# Mutating a minibinder against a Nocardia carrier domain-containing protein

Target sequence: MTQSTEIDADIRDAMVDIVAGVLELDAAEISWNGDFREDYDADSLQGIQILAALERRFGIIISPERLPEMVTLASTYALVLEALAEAGGGNGAR

Starting binder: SEEEEELRRRLEEELEELREKARALAERAARRGLPAAELRFRAKERQIEAVQAHLRQHPDTPPEEIERFIRAVRAQ

The two are predicted to dock like this:
Amino acid sequence: MTQSTEIDADIRDAMVDIVAGVLELDAAEISWNGDFREDYDADSLQGIQILAALERRFGIIISPERLPEMVTLASTYALVLEALAEAGGGNGAR
Amino acid sequence: SEEEEELRRRLEEELEELREKARALAERAARRGLPAAELRFRAKERQIEAVQAHLRQHPDTPPEEIERFIRAVRAQ
């Protein structure tokens, strides 16, 4: 079992495009650990926009209660992976 | 201020109109058997609802942030 430090490039690239689009930045301006609010001046409603765009792009649902965890690309990626696993799972009783 | 409060009220009315339109478009897409379009409109409706819920909890949200959101939604 991989203790994954490996980043899925397709998910990363899609996330970067979404976040850059919402924050009106070039993709190259966003670092993996950059703080959306402190480094890129994101407002609260832009966080909601990012969440919605991620849900649409990946066909997932992310509870709005998780918005405070969406601080960086890295923390947001973890949420996307968690939601993807939940969307693909559900065979525990079968 | 009075001006800021009136502007906020107008912006919140605009959000509700956009939400209702997104819902109507989603329902139309569903009736026409267009699941990709329905998904897009449901996502827009959900996004607006999340913003409305946020604004209820944060009455001091600057109107400029609401205006920016409305512009972004209309561009979708």

All structures and binding effects described here are computed, and none has been measured.

## R46K+Q47A

In the binder's second helix, Arg46 forms a salt bridge with target Glu55, and Gln47 lies against target Gln49 and Ala52. How would a mutant differing only by R46K+Q47A compare in affinity?

Prediction: Much lower affinity, with no reliable docking position. Lysine keeps the charge but has less reach, and alanine removes most of a contacting side chain. Either could be responsible.

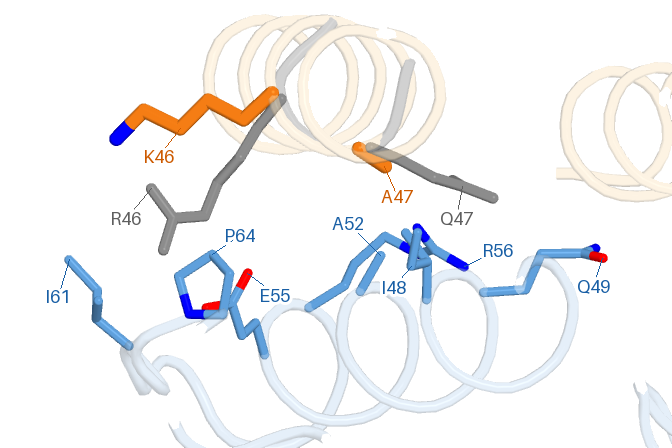
R46K+Q47A laid onto the earlier pose near target Gln49, Ala52 and Glu55, with old side chains gray, new ones orange and target residues blue. These views use one predicted model apiece and draw its polar contacts as dashes; the text counts only contacts that most of the models share.

## A43F+E65M

Binder Ala43, in helix 2, touches target Arg56. Glu65, in helix 3, contacts target Leu45 and the similarly charged Asp43. Does A43F+E65M make the binder stickier?

Prediction: No, far less sticky. The model cannot place this mutant with confidence. Removing a repulsion between acids evidently does not guarantee a gain, though the two mutations cannot be judged separately.

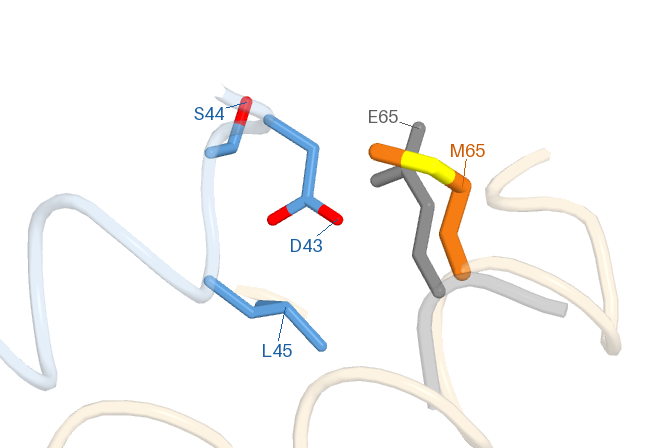
E65M laid onto the earlier pose beside target Asp43 and Leu45.

## V51K+F69Y

Binder Val51, in helix 2, meets target Leu45 and Ile48, while Phe69, in helix 3, rests on target Leu45 and Gln49. Is V51K+F69Y worth pursuing?

Prediction: No, it binds far worse, and no dependable pose emerges. Both mutations bring polar groups to a hydrophobic patch, where lysine's charge may be especially costly to bury.

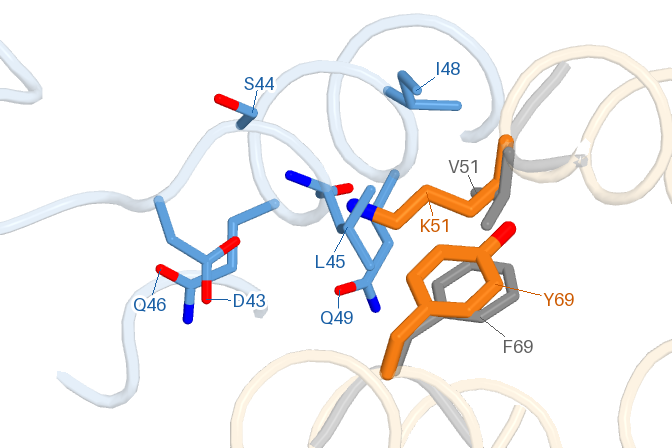
V51K+F69Y laid onto the earlier pose near target Leu45, Ile48 and Gln49.

## L11H+R40Q

Binder Leu11, in helix 1, has no lasting target contact, and Arg40, in helix 2, grazes target Arg56. Does L11H+R40Q improve affinity?

Prediction: Yes, affinity improves. Gln40 settles against target Arg56, while His11 stays out of the interface. Removing a positive charge beside another is a plausible reason, although Q40 is not tested alone. This mutant becomes the working design.

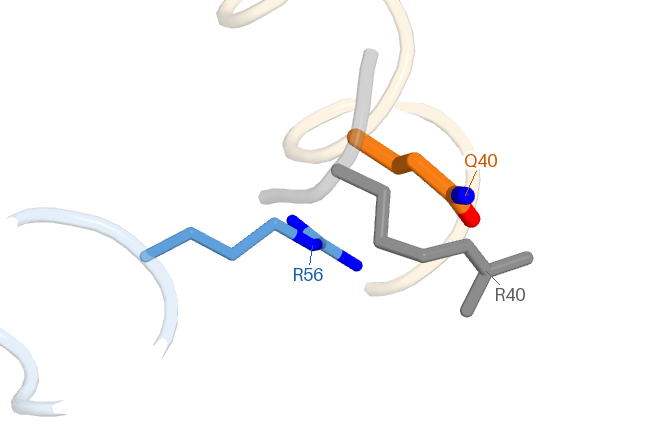
R40Q beside target Arg56.

## H54S+I66N

Binder His54, in helix 2, covers target Leu45 and Ile48, and Ile66, in helix 3, brushes that same leucine. Gain, loss or no change from H54S+I66N?

Prediction: A large loss, leaving the binder's placement uncertain. A smaller side chain at 54 and a polar one at 66 probably offer less cover to the target's hydrophobic patch.

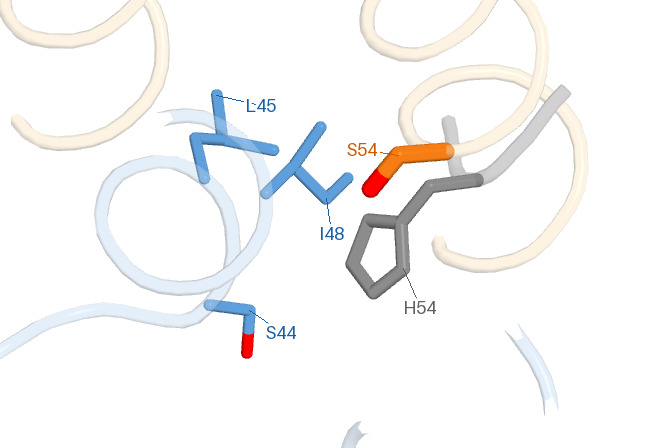
H54S laid onto the earlier pose near target Ser44, Leu45 and Ile48.

## V51P

Binder Val51 contacts target Leu45 and Ile48 from within helix 2. Imagine the working design with only V51P added: how would its affinity compare?

Prediction: Far lower, with no trustworthy pose. Proline cannot donate a backbone hydrogen bond and tends to kink helices, so it likely distorts the binder's main contact helix.

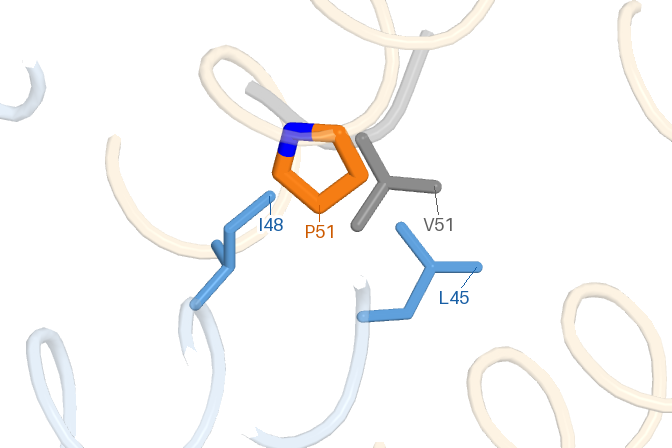
V51P near target Leu45 and Ile48.

## L39Y+A72Y

Binder Leu39, in helix 2, makes no consistent target contact, and Ala72, in helix 3, just reaches target Gln49. Does L39Y+A72Y give a stickier binder?

Prediction: No, a much less sticky one. Tyr39 skims target Glu55 and Arg56, and Tyr72 lies on target Leu45 and Gln49. The binder shifts, however, and its Val51 and His54 lose target Leu45. The added bulk may displace it from a better fit.

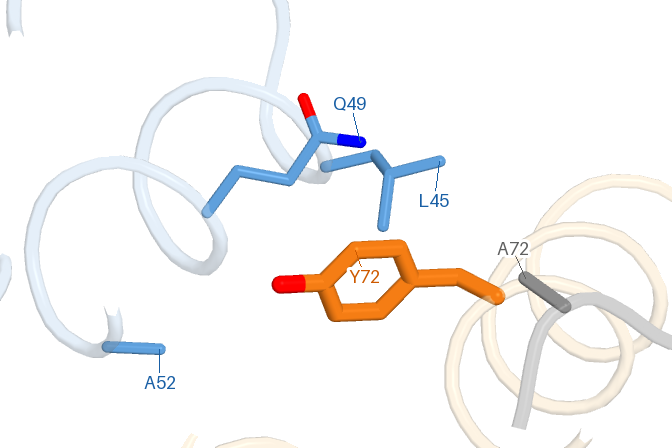
A72Y near target Leu45 and Gln49, with the old binder laid onto the new pose.

## Q47H+F69H

In the working design, Gln47 touches target Ala52, and Phe69 touches target Leu45 and Gln49. Does Q47H+F69H merit pursuing for binding?

Prediction: No, binding is far worse. Both histidines keep those partners, but binder Val51 loses target Leu45 and binder Arg68 loses target Gln46. The rings may subtly disturb neighboring packing, though the contacts leave the size of the drop unexplained.

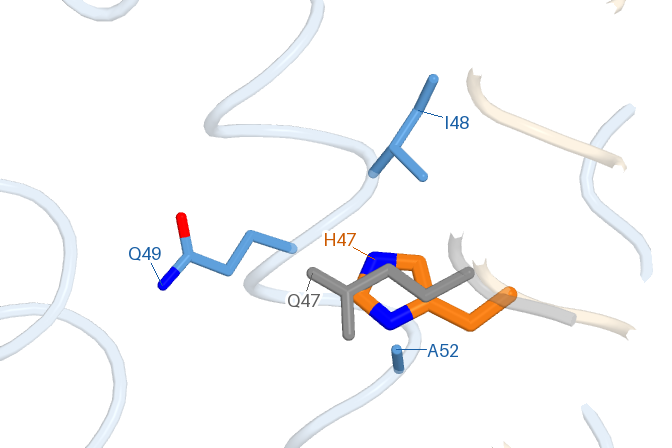
Q47H near target Ile48, Gln49 and Ala52.

## L39F+Q47H

Binder Leu39 has no regular partner on the target, while Gln47 leans on target Ala52. Is affinity improved by L39F+Q47H?

Prediction: No, it drops sharply. Phe39 reaches target Gly59, Ile60 and Ile61, and His47 keeps target Ala52 while hydrogen bonding to target Glu55. These added contacts do not explain the loss, although both mutants containing His47 fare badly.

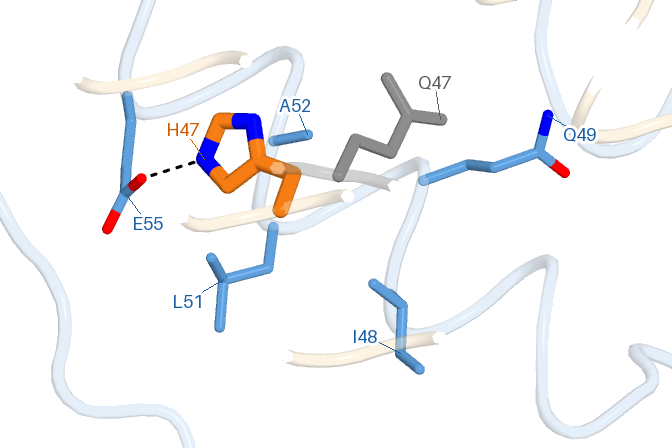
Q47H near target Ala52 and Glu55.

## A50L

Binder Ala50, in helix 2, makes only glancing contact with target Ile48. Does A50L bring a gain, a loss or no change?

Prediction: A gain. Leu50 nestles against target Ile48 and Pro64, and binder Arg68 gains a hydrogen bond to target Gln46. Leucine suits a helix and probably fills hydrophobic space that alanine leaves open. A50L joins the working design.

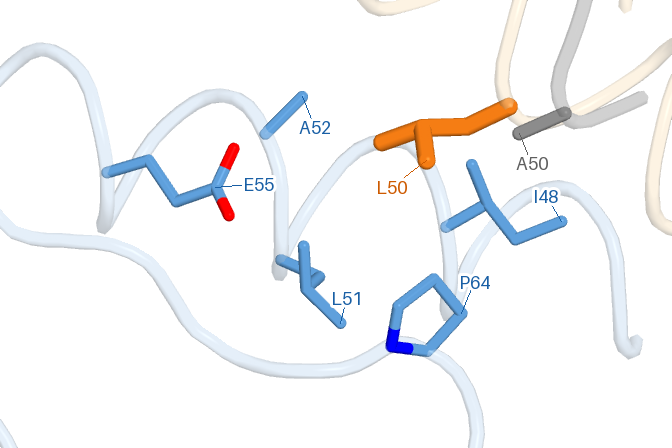
A50L near target Ile48 and Pro64.

## A43W+E65Y+F69N

Binder Ala43 meets target Arg56, Glu65 sits against target Asp43, and Phe69 lies over target Leu45 and Gln49. How would A43W+E65Y+F69N compare with the working design?

Prediction: Comparable affinity. Trp43 spreads across target Glu55, Arg56 and Ile61, Tyr65 contacts target Asp43 and Leu45, and Asn69 retains only the leucine. Binder Leu50 and Val51 both lose target Ile48, so gains and losses may cancel. The mutations are not carried forward.

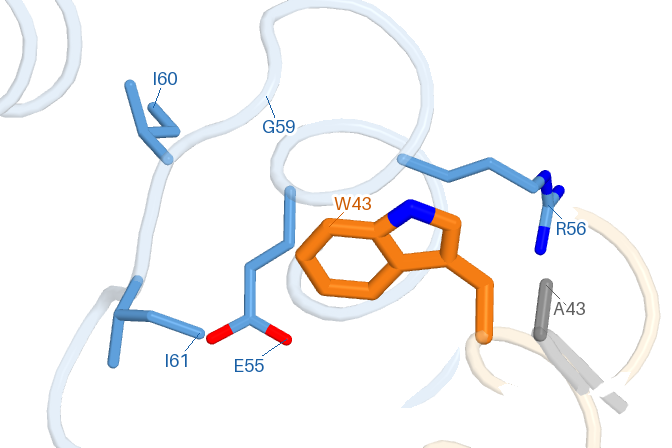
A43W near target Glu55, Arg56 and Ile61.

## Q40R+A43G

Binder Gln40 now lightly touches target Arg56, and Ala43 rests against it. Is the binder stickier with Q40R+A43G?

Prediction: No, much less sticky. Arg40 makes no lasting contact, Gly43 only grazes target Arg56, and binder Val51 and His54 lose target Leu45. Restoring the positive charge while removing a side chain probably weakens the hold around the target's arginine, and glycine may also loosen the helix.

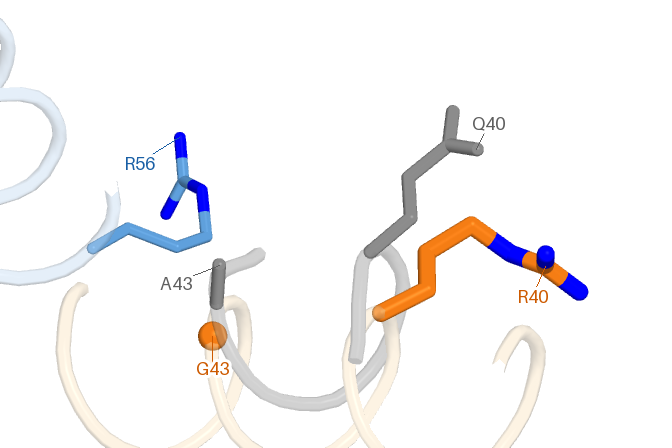
Q40R+A43G beside target Arg56.

## Q47Y

In the current model, binder Gln47 hydrogen bonds to target Gln49. Is the Q47Y mutant worth taking further?

Prediction: No, it binds far worse. Tyr47 presses against target Ile48 and Gln49, and the binder moves. Its Leu50 trades target Ile48 for Leu51 and Ala52, while its Val51 and His54 come off target Leu45. The ring seems too bulky for this central position, and the hydrogen bond is lost.

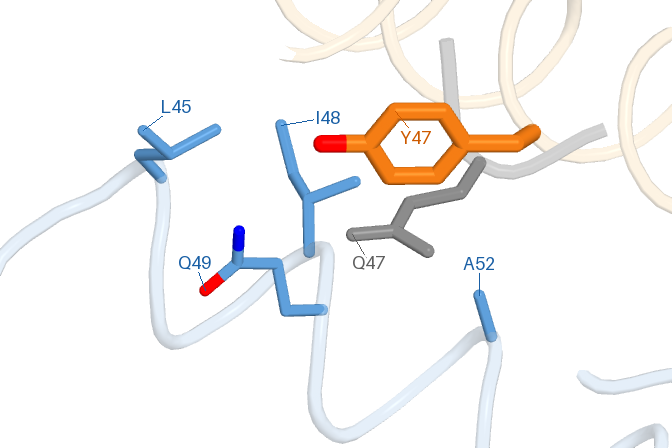
Q47Y near target Ile48 and Gln49.

## A43F+T61I

Binder Ala43 contacts target Arg56, while Thr61, in the loop before helix 3, has no stable target contact. Would A43F+T61I raise affinity?

Prediction: Yes, affinity rises. Phe43 covers target Ala52, Ala53 and Arg56, and Ile61 brushes target Ser44 and Leu45. Binder Gln40 gains a hydrogen bond to target Arg56, though Arg68 loses its bond to target Gln46.

An aromatic face plausibly suits two alanines and an arginine's flat side chain. Since A43F also appears in the earlier loss with E65M, any benefit depends on its context. Both mutations enter the working design.

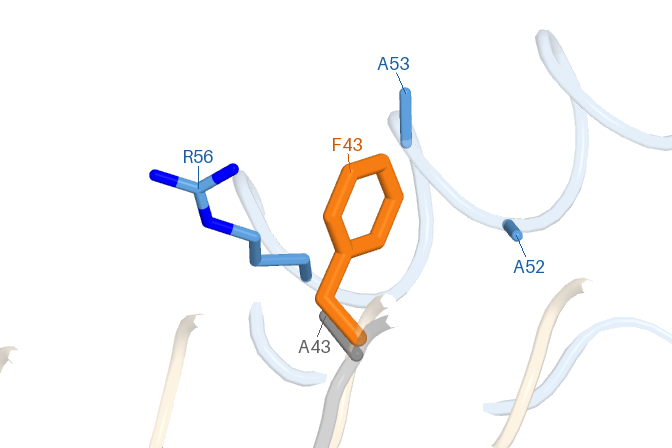
A43F near target Ala52, Ala53 and Arg56.

## L50V+V51A+I61F

Binder Leu50 contacts target Ile48 and Pro64, Val51 contacts target Leu45 and Ile48, and Ile61 skims target Ser44 and Leu45. Gain, loss or no change from L50V+V51A+I61F?

Prediction: A large loss, with no convincing placement. Valine may be too short to do leucine's job at 50, but the smaller residue at 51 and the ring in the loop are not tested separately.

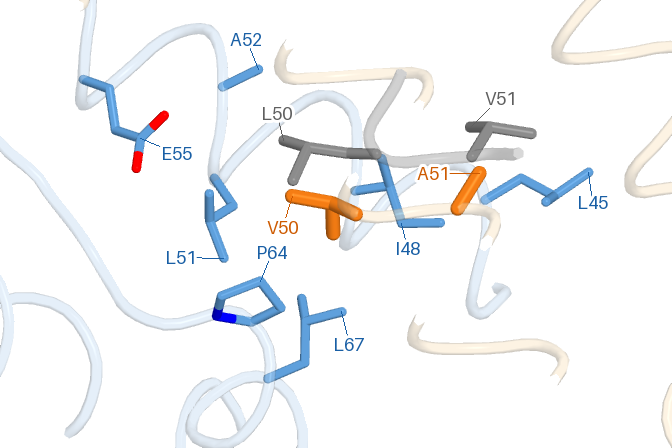
L50V+V51A near target Leu45, Ile48 and Pro64.

## Q47V+E65V+F69L

Binder Gln47 lightly contacts target Ile48, Gln49 and Ala52. Glu65 adjoins target Asp43, and Phe69 rests on target Leu45 and Gln49. What affinity would a Q47V+E65V+F69L version have?

Prediction: Much lower than the working design's, and its pose is unresolved. Valine favors helices less than glutamine or glutamate, so two at once may unsettle the binding face, while leucine changes the fit at 69.

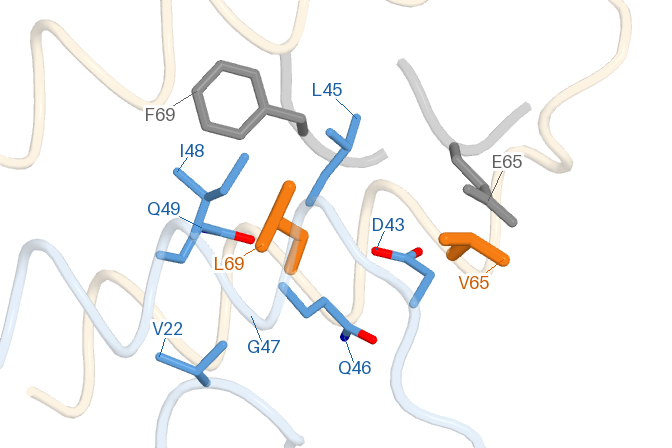
E65V+F69L laid onto the earlier pose near target Asp43, Leu45 and Gln49.

## L39Y+Q47D

Binder Leu39 now just reaches target Arg56, and Gln47 grazes target Ile48, Gln49 and Ala52. Does L39Y+Q47D add stickiness?

Prediction: No, the binder is less sticky. Tyr39 makes the same faint contact, and Asp47 no longer reaches target Gln49. Binder Arg68 regains its hydrogen bond to target Gln46, but Gln40 loses its bond to target Arg56 and Phe43 loses target Ala52. A short, charged side chain may fit poorly among these uncharged neighbors.

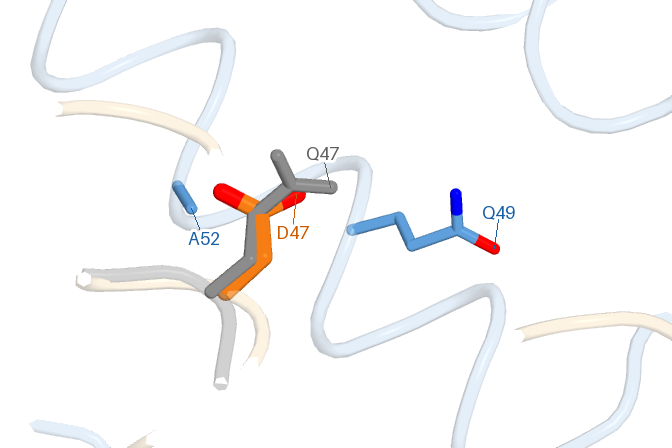
Q47D near target Gln49 and Ala52.

## I61V+E65R

Binder Ile61 brushes target Ser44 and Leu45, and Glu65 sits close to target Asp43, which shares its charge. Is I61V+E65R worth pursuing?

Prediction: No, it binds far worse. Arg65 forms a salt bridge with target Asp43 and touches target Leu45, while Val61 contacts both of these and target Ser44. The binder also shifts. The new charge pair may draw it into a poorer overall fit, but the contacts alone do not account for the loss.

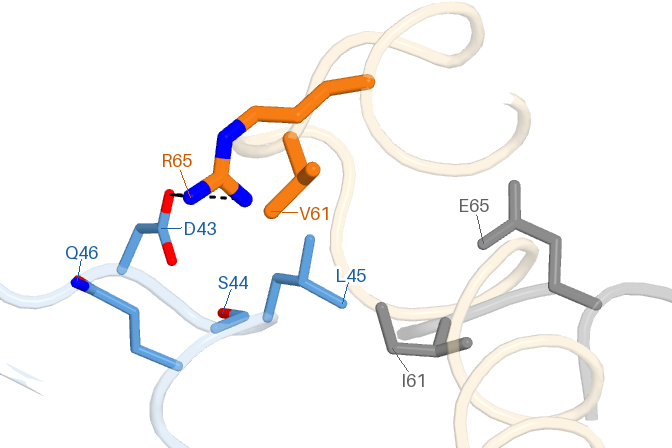
I61V+E65R near target Asp43, Ser44 and Leu45, with the old binder laid onto the new pose.

## L39D+F43Y+V51G

Binder Leu39 grazes target Arg56, Phe43 covers target Ala52, Ala53 and Arg56, and Val51 meets target Leu45 and Ile48. Does L39D+F43Y+V51G improve affinity?

Prediction: Yes, it improves. Asp39 forms a salt bridge with target Arg56, and Tyr43 keeps the ring's contacts. Gly51 hardly reaches its old partners, but binder Gln47 settles onto target Gln49 and Ala52, and binder Leu55 onto target Leu45. The salt bridge may help, and glycine may let the helix sit closer, but no mutation is isolated. All three are kept.

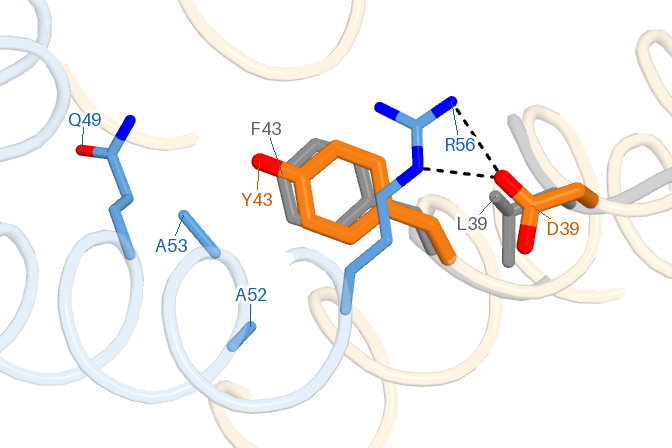
L39D+F43Y near target Ala52, Ala53 and Arg56.

## What the predictions favor

The best design carries L11H+L39D+R40Q+A43Y+A50L+V51G+T61I. It is predicted to bind far better than the starting binder, with a confidently modelled interface.

Final binder: SEEEEELRRRHEEELEELREKARALAERAARRGLPAAEDQFRYKERQIELGQAHLRQHPDIPPEEIERFIRAVRAQ

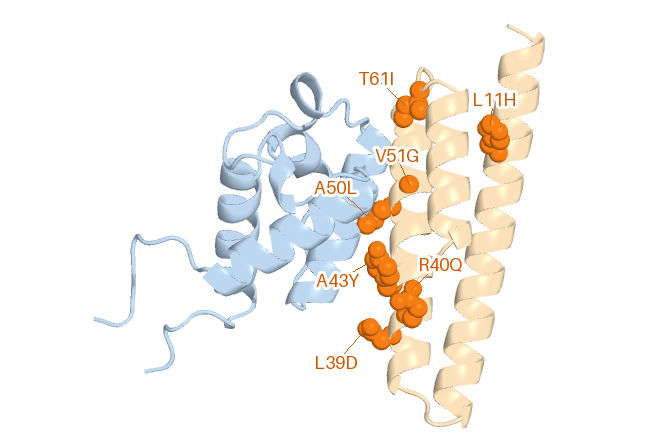
The final complex, with the target pale blue, the binder pale orange and side chains that differ from the start shown as orange spheres.

Around target Arg56, the predictions favor an acid at binder position 39, a neutral hydrogen-bonding glutamine at 40 and an aromatic ring at 43 that also covers target Ala52 and Ala53. These preferences all come from combined mutations.

On the hydrophobic patch formed by target Leu45, Ile48 and Pro64, they favor leucine at binder position 50, the only gain traced to a single mutation. Binder His54, Leu55 and Phe69 cover the target's leucine, and His54 also hydrogen bonds to target Ser44. Position 51 can accommodate valine or, in the final combination, glycine.

The favored design retains two more salt bridges, from binder Arg46 to target Glu55 and from binder Arg68 to target Asp43. It also keeps binder Gln47 against target Gln49 and Ala52, and every mutant replacing that glutamine is predicted to bind worse.

The predictions argue against proline at binder position 51 and tyrosine at 47. Less directly, they discourage rings at 39 and 72 and positive charge at 40 and 51. No mutant that removes the apparent repulsion between binder Glu65 and target Asp43 gives a predicted gain. Added contacts tend to be favored when they preserve the binder's seating on target Leu45 and Ile48.